Side-chain changes in a minibinder against an HxlR-type protein

The starting design was a 65-residue, three-helix minibinder lying against a largely helical surface of its target, an HTH hxlR-type domain-containing protein from Kutzneria.

Target: MKSTNTTESHWDSEWQDDATVPVLAAHLANWSEVAAVIATVAHRSALPVLVGLGHGPMRYSELSRALRIDNKQLSRVLRRLREAHIVARDVNGARGSVQVRYHLTPSGQNLVAILAELGSWHLTRG

Starting binder: QSPIEEAKEFLAHFSPEFLEDFIKQFKKEAKKLDDDDDDDDDDDEEERLELGLAILYVLMRRILS

This is the structural model for those sequences.
């Protein structure tokens, strides 16, 4: 099918009508915080960690082994992602055997899905 | 059109003032993260911003869908 700018232009025009602006304005009220979260995610050291956790919860040692990030940098990245509420740390265990795993929060899962969409888009569009 | 150019065009039409504020805040936050790293190559700055704008664009599209 011939992809035309007419469809995208028509859609963009509808985006700018009265009903669309109030919805976006409500979500944009926290934009400085959103920019901070996006900057944390769009970081060369954070991307491999996020992709790794997209496959499921992982222990620190598993992340360290799977990624080419030294432990100091990995700890720094995990702290930043936890502070941004993108990653959470679960402590499970009976006495004498504590298991600590990192996992994506619901917000983190959404961001990783966005990253995957962008990666697929890049591969198919150049 | 690359996805990044599509994102830039959309965001500029939505609100040039918002786009400028986002870029300013994004660069501010990215600089804080760079101060915390061992090394930060200048070469990543433009690519990080483009990725940030693309993430923002997809997020906004999802809000409106």
């Amino acid at each position: 099918m011939k992809s035309t700018n007419t469809t995208e232009s028509h859609w963009d025009s509808e985006w700018q009508d009265d009903a669309t602006v109030p919805v976006l304005a409500a979500h944009l009220a926290n934009w400085s915080e959103v920019a901070a979260v996006i900057a944390t995610v769009a970081h060369r050291s954070a991307l491999p960690v996020l992709v790794g956790l997209g496959h499921g919860p992982m222990r620190y040692s598993e992340l360290s082994r799977a990624l080419r990030i030294d432990n100091k940098q990995l700890s720094r990245v995990l702290r930043r992602l936890r502070e941004a509420h993108i990653v959470a740390r679960d402590v499970n265990g009976a006495r004498g055997s504590v298991q600590v795993r990192y996992h994506l929060t619901p917000s983190g899962q959404n961001l990783v899905a966005i990253l995957a969409e962008l990666g697929s888009w890049h591969l198919t569009r150049g | 059109q690359s996805p990044i150019e599509e994102a830039k065009e959309f965001l500029a039409h939505f609100s040039p003032e918002f786009l400028e504020d986002f870029i300013k805040q994004f660069k501010k936050e990215a600089k804080k993260l760079d101060d915390d790293d061992d090394d930060d190559d200048d070469d990543d700055e433009e690519e990080r911003l483009e990725l940030g704008l693309a993430i923002l664009y997809v997020l906004m599209r999802r809000i409106l869908s």

The binder's second helix laid F22 and F26 against target I38 and its neighbours, while the third presented I55, V58 and L59 to the target patch around I114. An acidic stretch between these helices faced target R44, R76, R79 and R80, and the first helix reached target W15, L24 and W121. All structures here were modelled, and their binding effects were computed rather than measured. Mutations were made in the binder, each time on the baseline, meaning the best design so far.

1. D39E and A54L changed a loop aspartate that grazed target R44 and a third-helix alanine resting on target L118. Computed binding went up, and this became the baseline. Binder E39 had no consistent partner, L54 still met target L118, and binder Y57 now reached target W121. Leucine may have filled this hydrophobic patch better, although the two mutations were not tested separately.

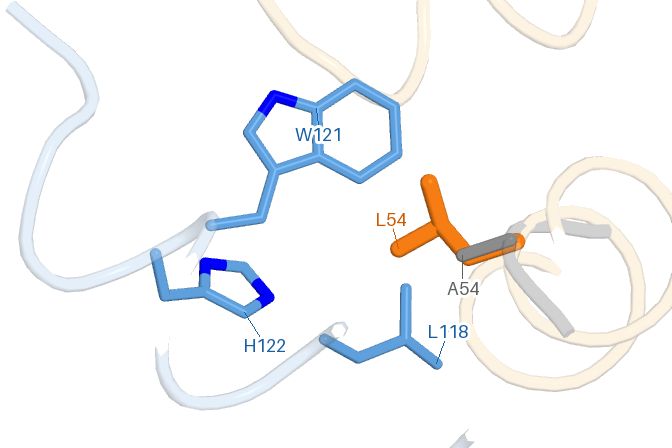
A54L beside target L118, W121 and H122, with the old side chain gray, the new one orange and target residues blue. Throughout, dashed lines are the polar contacts of just the one model drawn; the text goes by what most predictions agree on, which may be fewer bonds.

2. F14V replaced a first-helix ring lying on target L24, and D34T an aspartate at the edge of target H43. The pair brought computed binding down. Both new residues kept the same partners, so the contacts gave no clear explanation, though valine offers less surface to bury than phenylalanine.

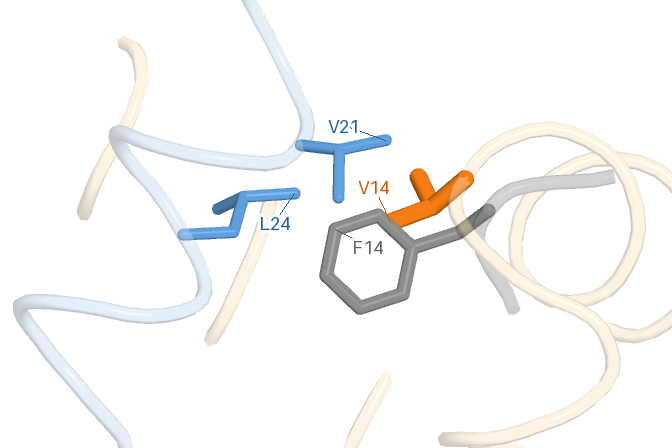
F14V with target V21 and L24.

3. S65Q altered the binder's C-terminal serine, which had no regular contact with the target. Computed binding was essentially unchanged, and the baseline stood. The glutamine found no partner either, consistent with a position outside the interface.

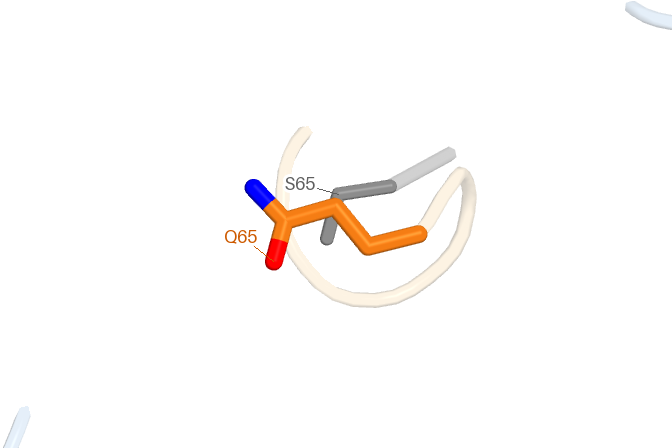
S65Q, with no target residue near enough to draw.

4. E6P, F26M, D34N and Y57V came together. Binder E6 and Y57 had leaned on target W121, F26 had covered target I38, A39 and A42, and D34 had brushed target H43. Computed binding fell steeply. The binder could not be placed reliably, leaving no new contacts to interpret. A proline in a helix and the removal of two interface rings were all plausible causes.

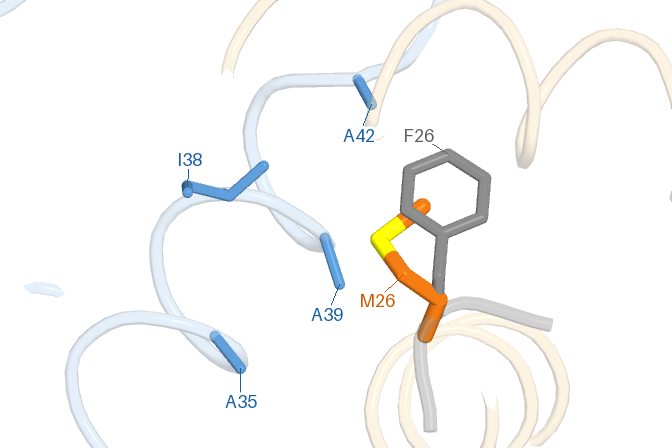
F26M with target A35, I38, A39 and A42.

5. D35N neutralized a second-helix aspartate that had no lasting target partner. Computed binding stayed about level, and the mutation was not kept. The asparagine was likewise unengaged, suggesting that this charge was dispensable. Elsewhere, the salt bridge from binder D44 to target R44 disappeared without an evident net cost.

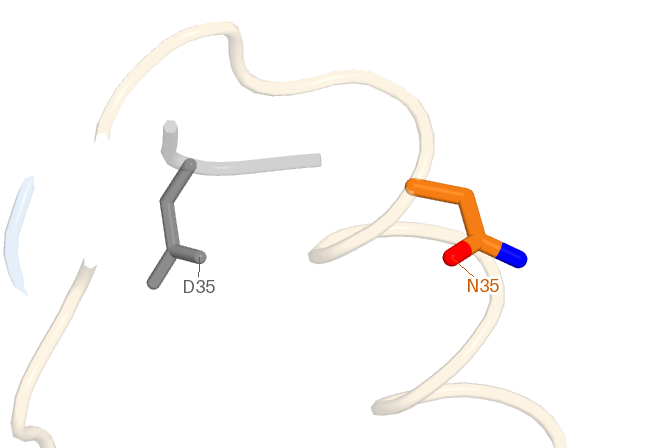
D35N, with the old binder laid onto the new pose and no target residue close enough to show.

6. L33K, R48E, L54A and V58M spanned two helices. Binder L33 had rested on target H43 and R80, and R48 had hydrogen-bonded to the backbone of target A42. Binder L54 and V58 had shared target L118, with V58 also meeting target I114 and W121. Computed binding went down. The lysine only skimmed the old partners, while the glutamate met target H43 and bonded to the backbone of target R44. The alanine retained target L118, and the methionine added target E117. Less hydrophobic bulk at binder positions 33 and 54 may have hurt, but so may the charge reversal at 48.

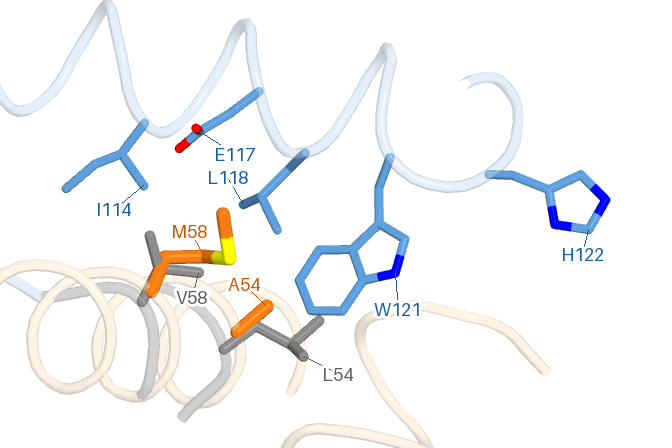
V58M and L54A with target I114, E117, L118, W121 and H122.

7. I55V removed one carbon from a side chain spanning target I38 and L115. That alone lowered computed binding. Valine kept target I38 but no longer reached L115, and nearby binder Y57 and V58 lost target W121 and L118, respectively. Isoleucine's extra length apparently helped bridge the two target helices.

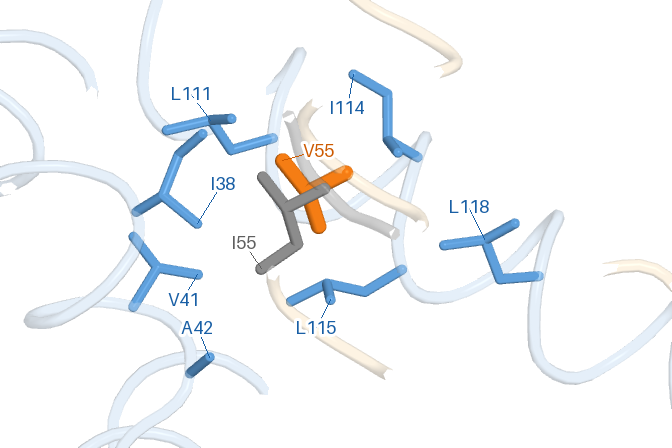
I55V among target I38, V41, A42, L111, I114, L115 and L118.

8. P3Q and Y57R replaced two residues lying against target W121, the proline also touching target R125. There was a large drop in computed binding. The glutamine hardly reached target W121, and the arginine lay against target W11 instead. The broad indole of target W121 probably suited the two rings better than flexible polar chains, although their separate contributions were unresolved.

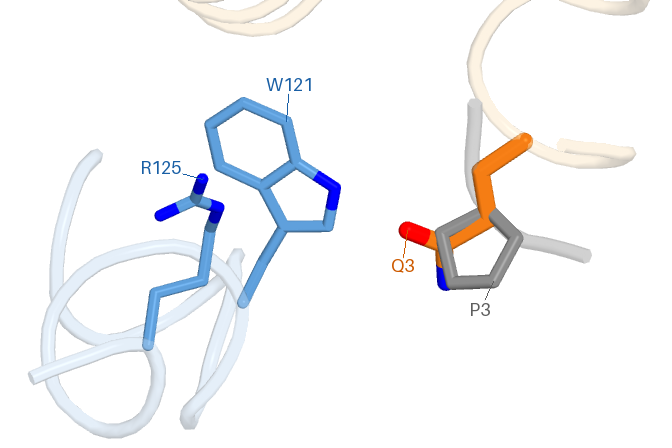
P3Q with target W121 and R125.

9. In F14I, D37E, D41T and R61L, the old F14 had touched target L24 and D37 target Q73, while binder D41 and R61 had no stable partners. Computed binding hardly moved, so the baseline stayed. Binder I14 met target T20 and L24, and E37 hydrogen-bonded to target H43, S45 and Q73. The threonine grazed target R44, and the leucine remained free. The new hydrogen bonds brought no net benefit, perhaps because polar groups must give up water to form them.

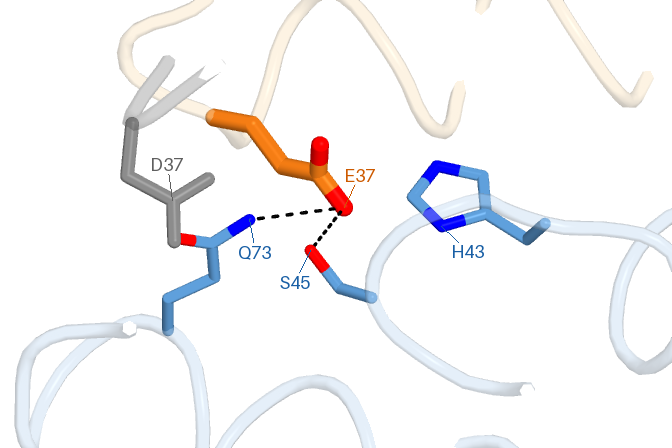
D37E with target H43, S45 and Q73, the old binder laid onto the new pose.

10. F26L exchanged the second-helix ring covering target I38, A39 and A42 for a smaller hydrophobic group. Computed binding went down sharply. Leucine still touched target I38 and A39 but fell short of A42. Alanines leave room on a helix surface, and the broad phenyl ring probably filled that room in a way leucine could not.

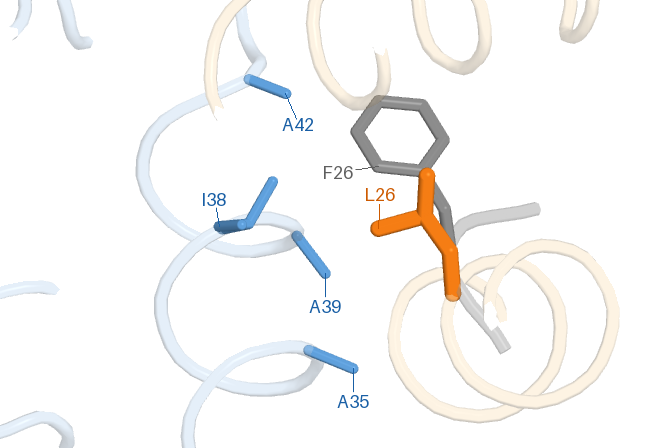
F26L with target A35, I38, A39 and A42.

11. L56Y put an aromatic ring where leucine had contacted target W31 and I38. Computed binding declined. Tyrosine kept target I38 but traded W31 for V34, and binder I63 and L64 lost target L24 and T20, respectively. The larger side chain may have disturbed the seating of the third helix.

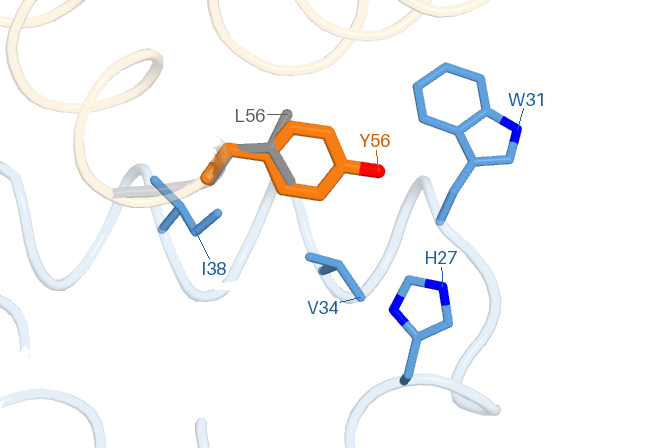
L56Y with target H27, W31, V34 and I38.

12. F10M, D34N, L56V and L59Q were combined. Binder F10 had touched target W15, D34 had skimmed target H43, L56 had met target W31 and I38, and L59 had rested on target I114. Computed binding held roughly steady, and none was carried forward. The methionine lost its partner, the asparagine stayed marginal, and the valine kept only target W31. The glutamine retained target I114 and hydrogen-bonded to target N110. Either these substitutions were individually mild, or gains offset losses.

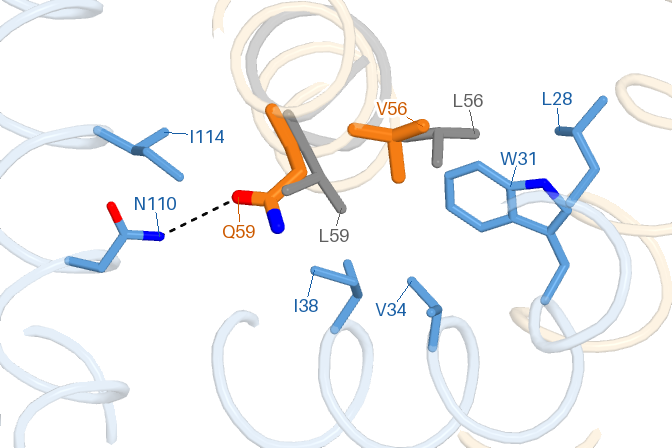
L59Q and L56V with target L28, W31, V34, I38, N110 and I114.

13. Next came F14E, D44S, R61H and I63M. Binder F14 had touched target L24, D44 had paired with target R44, R61 had been unengaged, and I63 had nestled among target V23, L24, H27 and L28. Computed binding dropped a long way. The binder shifted, and of the new residues only methionine held a contact, with target H27. Placing a charge beside a hydrophobic patch while thinning its cover was a likely problem, possibly compounded by the lost salt bridge.

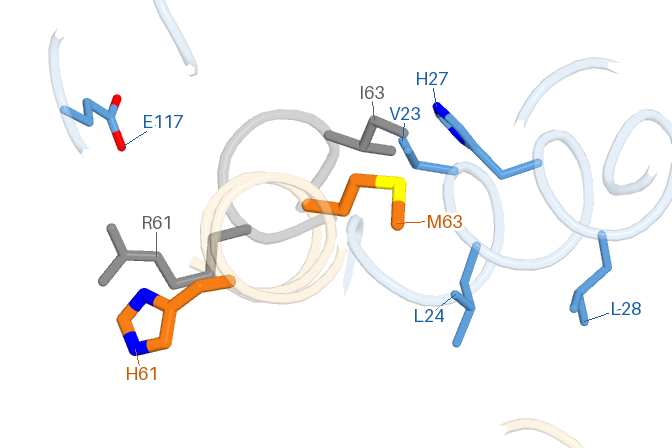
I63M and R61H with target V23, L24, H27, L28 and E117.

14. D34H changed only the aspartate that lightly touched target H43. Computed binding went down. The histidine made no persistent target contact, and so small a difference did not readily explain the result. Charge alone was a doubtful reason, since design 12 had carried a neutral asparagine here without a net loss.

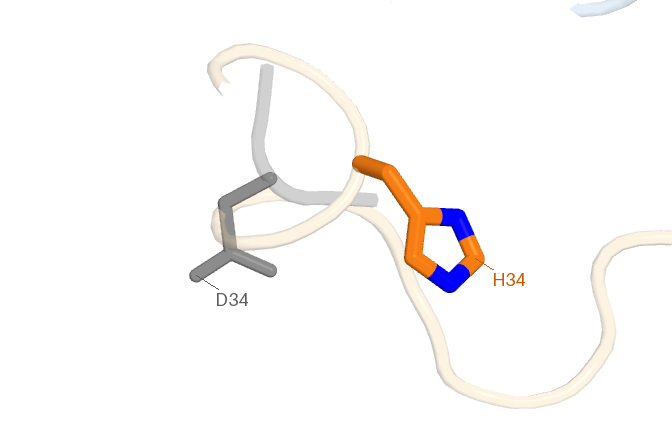
D34H, with the old binder laid onto the new pose and no target residue within drawing distance.

15. R48H replaced the third-helix arginine that hydrogen-bonded to the backbone of target A42. Computed binding rose, making this the new baseline. Histidine bonded to the backbone of target A39 and settled against target A39, A42 and H43, while binder F26 gave up its contact with target A42. A compact ring able to both pack and hydrogen-bond seemed to suit this spot. Removing a positive charge near target R44 may also have helped.

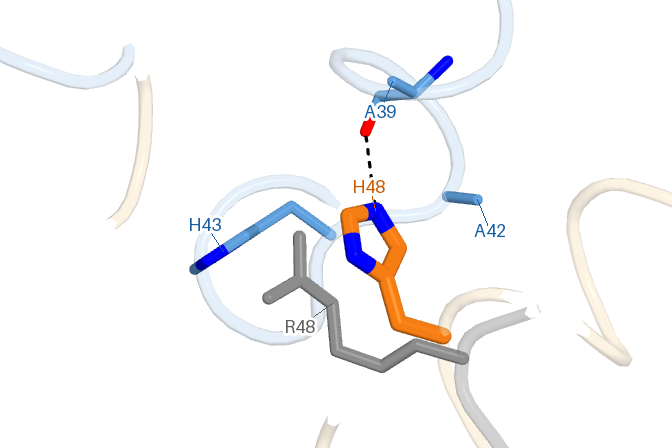
R48H with target A39, A42 and H43.

16. E29Q, D44E, H48F and G52N were made on that baseline. Binder E29 had touched target A36, D44 had paired with target R44, H48 had held the site just described, and G52 had only grazed target I38 and A42. The result was a steep fall in computed binding. The glutamine added a hydrogen bond to target T40, and the glutamate kept the salt bridge. Phenylalanine lost the bond to target A39 and lay against target A42, H43, R44 and L47. Asparagine bonded to the backbone of target A39 and A42 and met target I38, which binder F26 lost. Crowding where glycine had left space was one possible cause, and losing the histidine another.

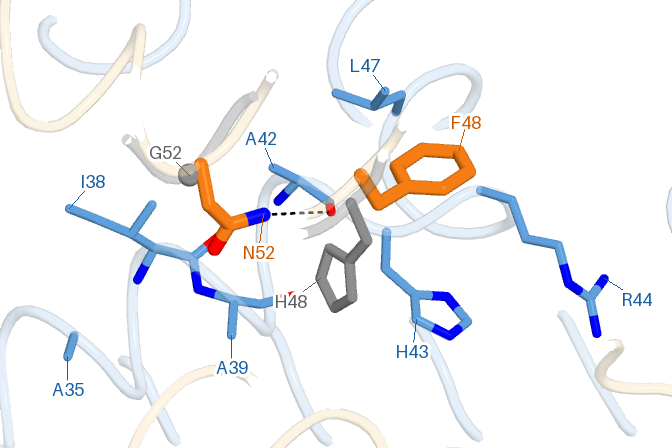
H48F and G52N with target A35, I38, A39, A42, H43, R44 and L47.

17. D21N, L33I, D36E and S65Q were introduced together. Binder D21 and S65 had no regular partners. Binder L33 had contacted target A39, H43 and R80, with a backbone hydrogen bond to R80, while binder D36 had touched target R76 and formed salt bridges with target R79 and R80. Computed binding went up, and all four were kept. The isoleucine retained target H43 and R80 without that hydrogen bond, the glutamate preserved the salt bridges, and both amides stayed free. The contacts did not explain the gain, though S65Q had been neutral alone and seemed the least likely source.

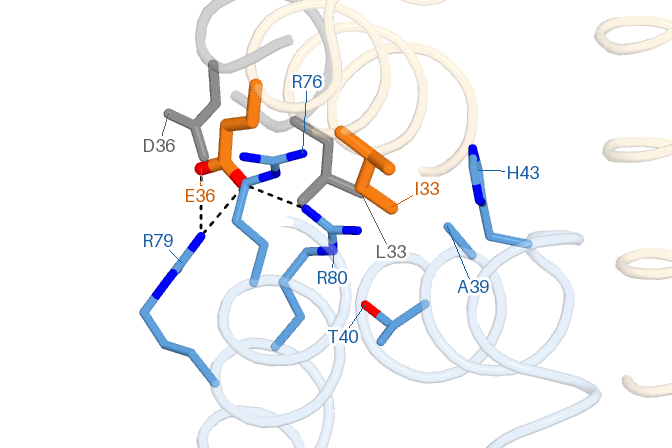
L33I and D36E with target A39, T40, H43, R76, R79 and R80.

Design 17 was the best overall, carrying D21N, L33I, D36E, D39E, R48H, A54L and S65Q. Its computed binding was far above that of the start, and its interface was predicted with confidence.

Final binder: QSPIEEAKEFLAHFSPEFLENFIKQFKKEAKKIDDEDDEDDDDDEEEHLELGLLILYVLMRRILQ

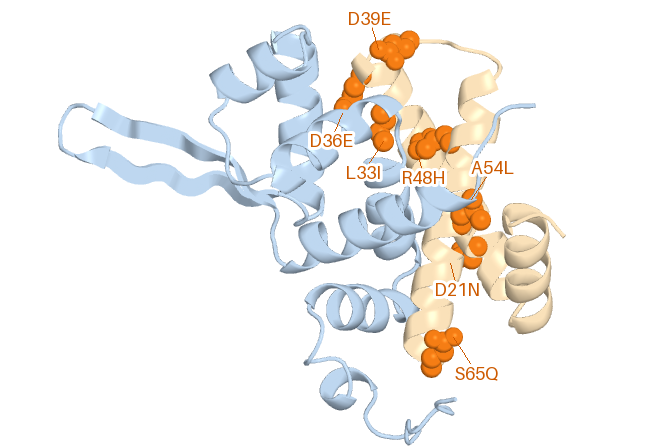
The final complex, with the target pale blue, the binder pale orange and side chains that differ from the start as orange spheres.

For this target, the predictions favored closely fitted side chains around target I38, A39 and A42. Single mutations gave the clearest evidence: phenylalanine over leucine at binder position 26, isoleucine over valine at 55 to reach target L115, and histidine over arginine at 48 to combine packing with a backbone hydrogen bond. Grouped mutations more tentatively supported binder L54 against target L118, binder P3 and Y57 against target W121, and an aliphatic residue at binder position 33 against target H43 and R80. Acidic residues at binder positions 36, 37, 39 and 44 complemented the target's arginines in the final model.

The predictions argued against shrinking binder F26 or I55, and against tyrosine at binder position 56 or histidine at 34. With less certainty, they disfavored a helical proline at binder position 6, a negative charge at 14, and phenylalanine at 48 together with asparagine at 52. Extra hydrogen bonds were no guarantee of higher computed binding, which seemed to depend more on preserving the hydrophobic fit.